# Side-chain replacements in a minibinder against a DUF2442 domain-containing protein

The target is a DUF2442 domain-containing protein from Verrucomicrobiota.

Target sequence: MQTPPIVTEVVVNEELLGFHLEDGRFISVPIAFYPTLALATPEQRKRFEISGSSVYWPELDADIGVEGLLAGAREHHHYARKAVERAVRLGRLPETALEKAGGSPLRTA

Starting minibinder sequence: SLEELRRAIELIRFKNELESIYRYYVLKLKKHGKGMSKEELEKLLKKFKRDLKRAVIRTSQFGVTDKDLEEMNEVMEKFVEMFIKEVERYMNQ

All structures and outcomes described here are computational predictions, and none has been tested experimentally.

## Contacts around target Asp63 and His76 to Tyr79

The first mutant has tyrosine in place of Arg58, in binder helix 2, and its predicted binding deteriorates. Arg58 lies against target Asp63 and forms a salt bridge with it, whereas the tyrosine makes a hydrogen bond to target Glu67. Binder Arg54 also loses its hydrogen bond to target Ser51, and binder Gln61 its packing against target Tyr34 and Arg74. A neutral hydrogen bond apparently cannot make up for these losses, and the starting design remains the current lead.

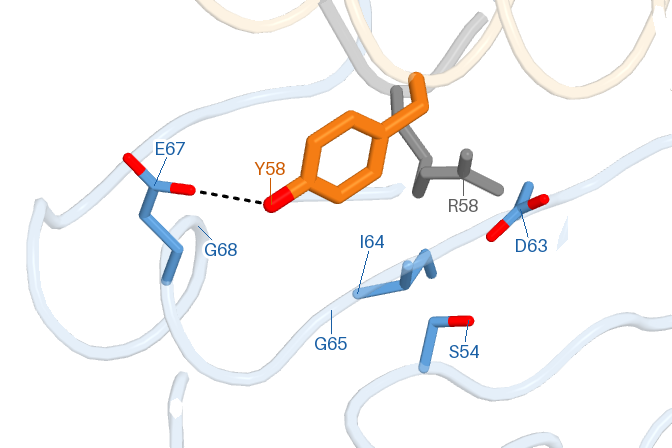
Tyrosine in place of binder Arg58 near target Asp63 and Glu67, with the old side chain gray, the new one orange and target residues blue. Each close-up shows one of several predicted models, with close polar atoms joined by dashes; only those that persist from model to model count as bonds in the text.

Lysine in place of Leu69, in binder helix 3, seems to hurt predicted binding severely. The leucine rests against target His76 and His78, but the mutant cannot be placed reliably on the target. A plausible inference is that these rings suit a nonpolar neighbour better than a flexible, positively charged one.

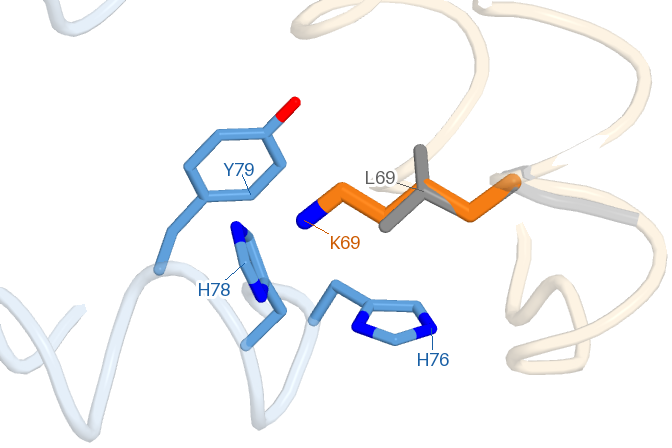
Lysine in place of binder Leu69, overlaid on the earlier pose beside target His76, His78 and Tyr79.

With asparagine in place of Ser60, near the end of binder helix 2, computed affinity is far lower than that of the current lead. Ser60 sits against target His76, and the larger amide may not fit the same space. No dependable complex emerges for the mutant, so this steric explanation is tentative.

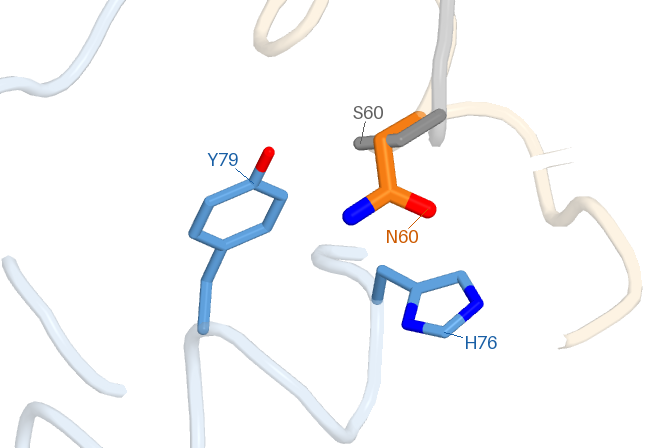
Asparagine in place of binder Ser60, overlaid on the earlier pose with target His76 and Tyr79.

When leucine stands in place of both Asn73 and Met91 in binder helix 3, modelled engagement with the target likely intensifies. Neither position touches the target consistently before or after, although binder Leu69 gains packing against target Tyr79. Leucine favors helices more than asparagine does and might steady this segment, but the effects of the two replacements cannot be separated. Both are carried forward in the current lead.

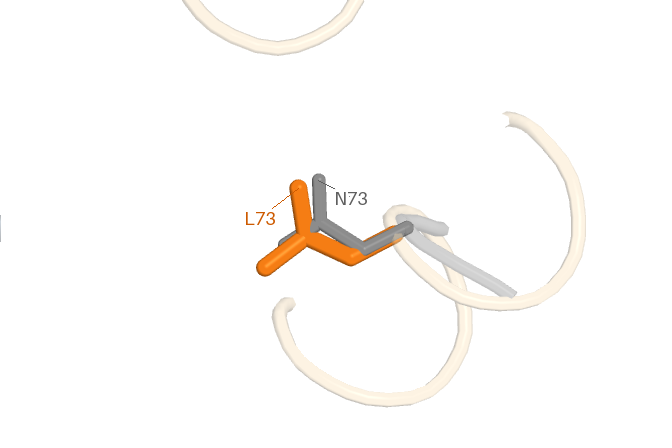
Leucine in place of binder Asn73, with no target residue near enough to be drawn.

With valine in place of Asp66, also in helix 3, the binder is predicted to fall far short of the current lead. Asp66 forms a hydrogen bond with target His77, which a valine side chain cannot reproduce, and the mutant has no well-defined binding mode. The polar interaction therefore appears to matter.

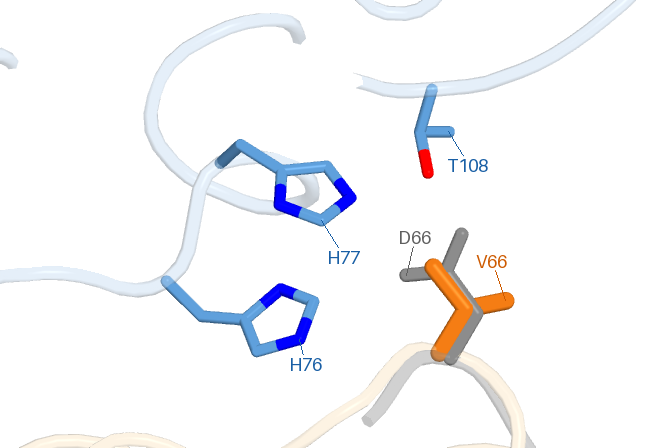
Valine in place of binder Asp66, overlaid on the earlier pose near target His76, His77 and Thr108.

## The end of helix 2 and the adjoining loop

The next mutant combines alanine in place of Ser60 with tyrosine in place of Phe62, in the binder loop after helix 2. Predicted binding deteriorates sharply. In the current lead, Ser60 meets target His76 and Phe62 lies over target Gly68, while the mutant's placement is uncertain. Glycine lets a ring approach the backbone closely, where an added hydroxyl could be awkward, but the loss of the serine hydroxyl could equally be responsible.

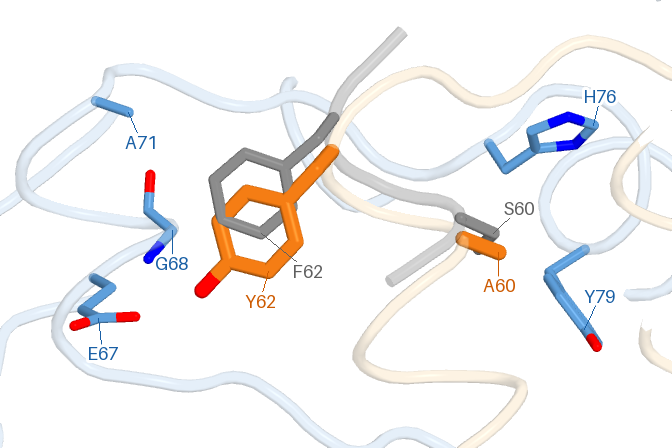
Alanine in place of binder Ser60 and tyrosine in place of Phe62, with target Glu67, Gly68 and His76.

Aspartate in place of both Ser60 and Gln61 in binder helix 2 seems to do great harm to modelled binding. Besides the Ser60 contact with target His76, the pair affects Gln61, which fits against target Tyr34 and Arg74 and hydrogen bonds to the backbone of target Asp63. The mutant yields no trustworthy complex. Aspartate is shorter than glutamine and lacks its amide donor, and adjacent carboxylates may be unwelcome near the target's acidic residues.

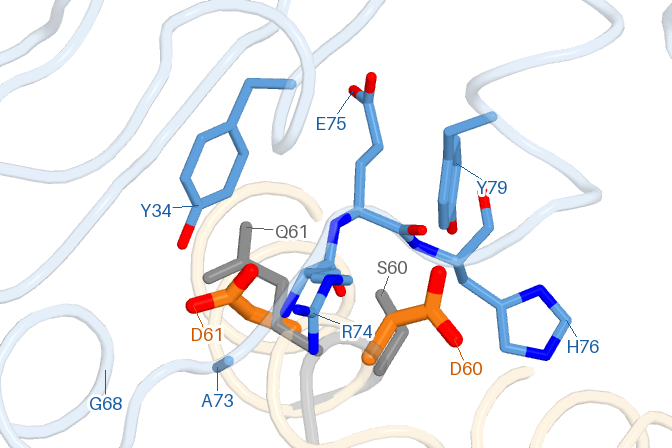
Aspartate in place of binder Ser60 and Gln61, overlaid on the earlier pose with target Tyr34, Arg74 and His76.

For the binder with threonine in place of Ser60 and tyrosine in place of Phe62, expected affinity is far below that of the current lead. The original residues contact target His76 and Gly68 respectively, and no reliable contacts can be assigned to their replacements. Tyr62 is common to this mutant and the alanine one, which casts suspicion on it. It is never tested alone, however, and position 60 is already known to be sensitive in these predictions.

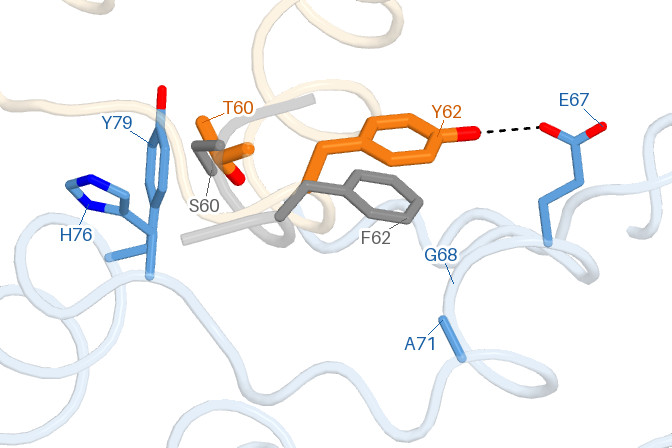
Threonine in place of binder Ser60 and tyrosine in place of Phe62, near target Gly68, Ala71 and His76.

With leucine in place of Arg54 and phenylalanine in place of Gln61, both in binder helix 2, computed engagement likely fades drastically. Arg54 normally hydrogen bonds to target Ser51, lies against Tyr56 and Asp63, and forms a salt bridge with the latter, whose backbone also bonds to binder Gln61. The mutant finds no convincing orientation. Neither hydrophobic side chain can supply these polar interactions, although the share due to each is unknown.

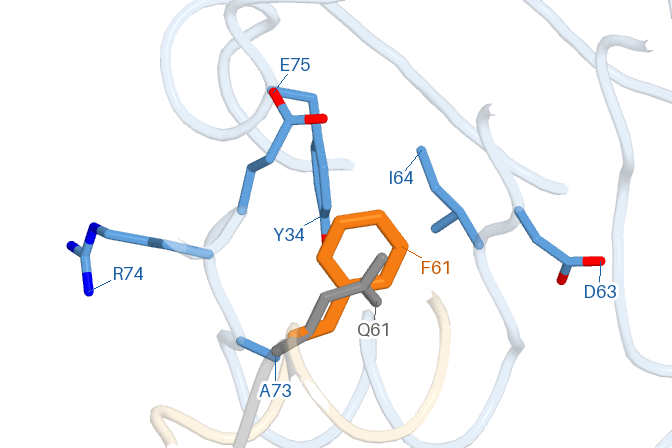
Phenylalanine in place of binder Gln61, overlaid on the earlier pose among target Tyr34, Asp63 and Arg74.

## Charged side chains across the binder helices

Carrying glutamate in place of Arg6 in helix 1 and glycine in place of Asp66 in helix 3, the binder is predicted to underperform the current lead by a wide margin. Arg6 only grazes target Glu67 and Ala71, whereas Asp66 bonds to target His77, and the mutant's arrangement on the target is unresolved. Glycine cannot make that side-chain bond and may loosen the helix, while repulsion between the new glutamate and target Glu67 could add to the cost.

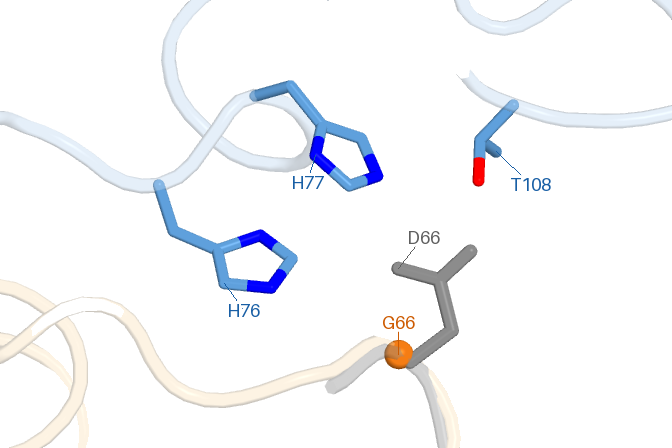
Glycine in place of binder Asp66, overlaid on the earlier pose with target His76, His77 and Thr108.

Predicted binding also deteriorates steeply with isoleucine in place of binder Arg54 as the sole replacement. This short, branched side chain can offer neither the salt bridge to target Asp63 nor the hydrogen bond to target Ser51, and no credible complex is obtained. Because binder Gln61 is intact here, the result points to Arg54 itself, presumably for its reach and charge.

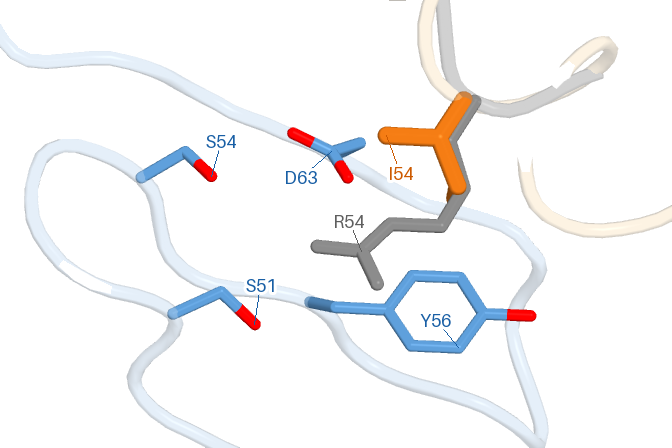
Isoleucine in place of binder Arg54, overlaid on the earlier pose beside target Ser51, Tyr56 and Asp63.

Isoleucine in place of binder Asp66 seems to damage computed binding heavily. The mutant has no secure placement, and its new side chain cannot bond to target His77. Valine, glycine (in a double mutant) and isoleucine differ in size yet fare alike, which suggests that the missing carboxylate is the common problem. The current lead still differs from the start only by Leu73 and Leu91.

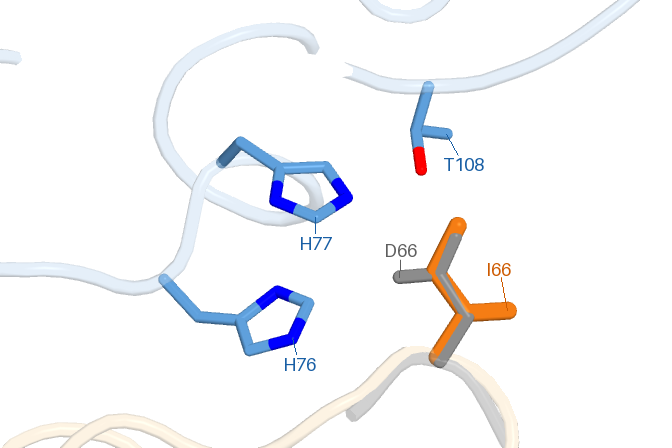
Isoleucine in place of binder Asp66, overlaid on the earlier pose near target His76 and His77.

## Helix 1 and loop position 64

With tyrosine in place of Glu10 in helix 1 and methionine in place of Val64 in the loop, the binder's predicted affinity is higher than that of the current lead. Glu10 holds a negative charge near target Glu67, whereas the neutral tyrosine merely brushes that residue. Position 64 keeps its backbone hydrogen bond to target His76. Relief of repulsion is a reasonable explanation, but this pair alone does not show which replacement helps. Both pass into the current lead.

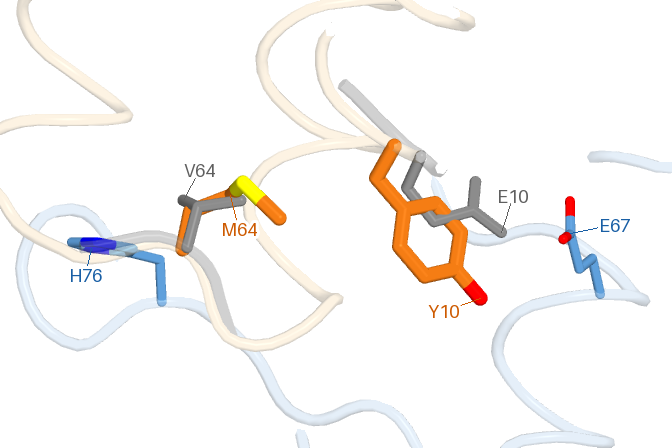
Tyrosine in place of binder Glu10 and methionine in place of Val64, with target Glu67 and His76.

When glutamate is put in place of Leu27 in binder helix 1, modelled engagement likely strengthens. Neither residue has a persistent contact with the target, so the contacts do not explain the gain, which may arise within the binder itself. This mutant becomes the current lead.

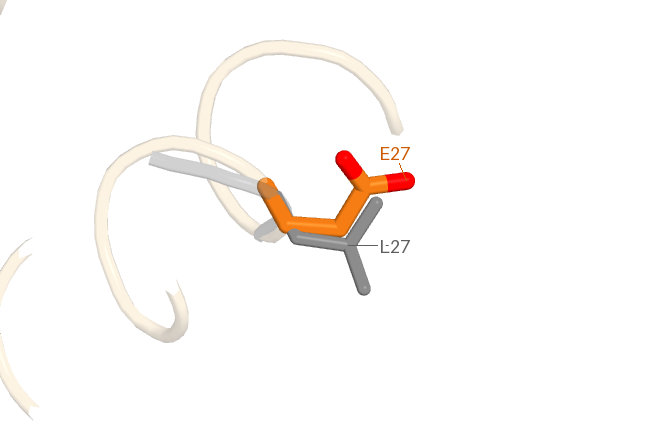
Glutamate in place of binder Leu27, with no target residue close enough to appear.

With valine back in place of Met64, the binder is expected to bind less well than the current lead. The backbone hydrogen bond to target His76 is present with either side chain and cannot account for the difference. The reversion nevertheless isolates a contribution from Met64, so the earlier gain cannot simply be assigned to Tyr10. Methionine is retained.

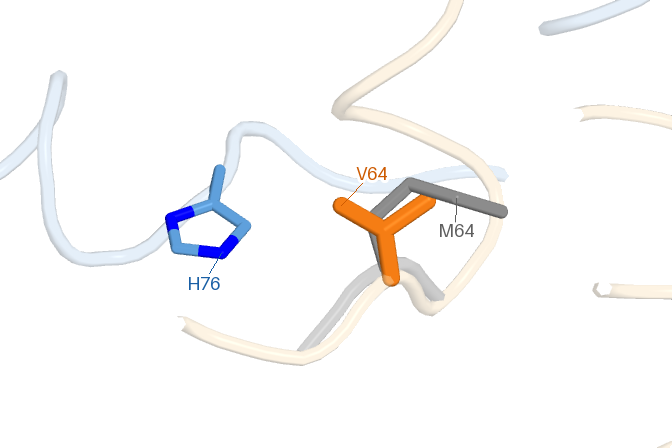
Valine in place of binder Met64, beside target His76.

## Packing against target Tyr56, His78 and Gly68

Predicted binding deteriorates greatly with glutamine in place of Arg50 in binder helix 2 and arginine in place of Leu69 in helix 3. Gln50 preserves the packing against target Tyr56. Where Leu69 nestles against target His76, His78 and Tyr79, Arg69 packs only against His78 and hydrogen bonds to His78 and Tyr79. Binder Gln61 also trades its packing against target Tyr34 and Arg74 for a hydrogen bond to Tyr34. Together with the lysine mutant, this suggests that position 69 needs nonpolar contact, though Gln50 may share the blame. The pair is not kept.

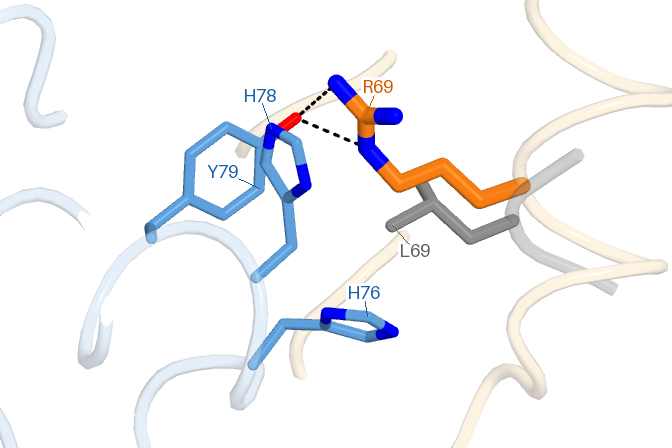
Arginine in place of binder Leu69, with target His76, His78 and Tyr79.

Asparagine in place of binder Arg50, combined with glutamine in place of Phe62 in the loop, seems to weaken modelled binding severely. Asn50 hydrogen bonds to target Tyr56 instead of packing against it. In the current lead Phe62 covers target Glu67, Gly68 and Ala73, whereas Gln62 only skims these residues and Ala71. Both positions give up packing, which probably underlies the decline, and neither replacement is adopted.

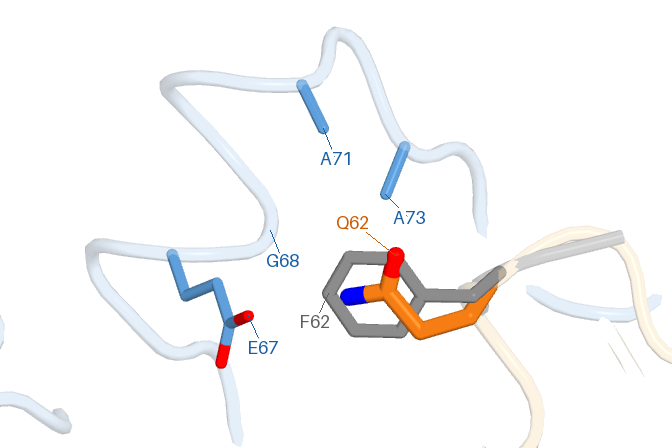
Glutamine in place of binder Phe62, near target Glu67, Gly68, Ala71 and Ala73.

## What the target asks of a binder

The best design overall carries Tyr10, Glu27, Met64, Leu73 and Leu91. It is predicted to bind far better than the starting design, and its interface is modelled with confidence.

Final sequence: SLEELRRAIYLIRFKNELESIYRYYVEKLKKHGKGMSKEELEKLLKKFKRDLKRAVIRTSQFGMTDKDLEEMLEVMEKFVEMFIKEVERYLNQ

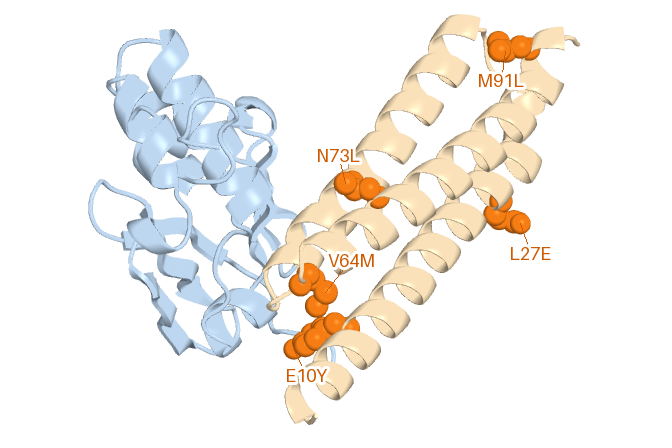
The whole final complex, with the target pale blue, the binder pale orange and side chains that differ from the start as orange spheres.

The predictions favor long, positively charged binder side chains opposite the target's acidic residues, notably Arg54 and Arg58 at target Asp63. Binder Arg13 and Lys53 pair with target Glu67 and Asp61 respectively, and binder Ile57 lies against target Asp61 and Tyr79, although these positions are never varied. Along the target's histidines, the preferred binder residues are a small serine at 60, a hydrogen-bonding aspartate at 66 and a nonpolar leucine at 69, with methionine favored over valine at 64. The amide of Gln61, the ring of Phe62 and the packing of Arg50 also appear worth keeping, on the weaker evidence of double mutants.

The predictions disfavor hydrophobic replacements for the binder's charged residues at 54 and 66, tyrosine at 58, positive charge at 69 and a larger side chain at 60. New hydrogen bonds do not rescue the mutants that give up packing or a salt bridge. The modelled gains come from leaving these central side chains intact while changing positions at the edge of the interface or away from it.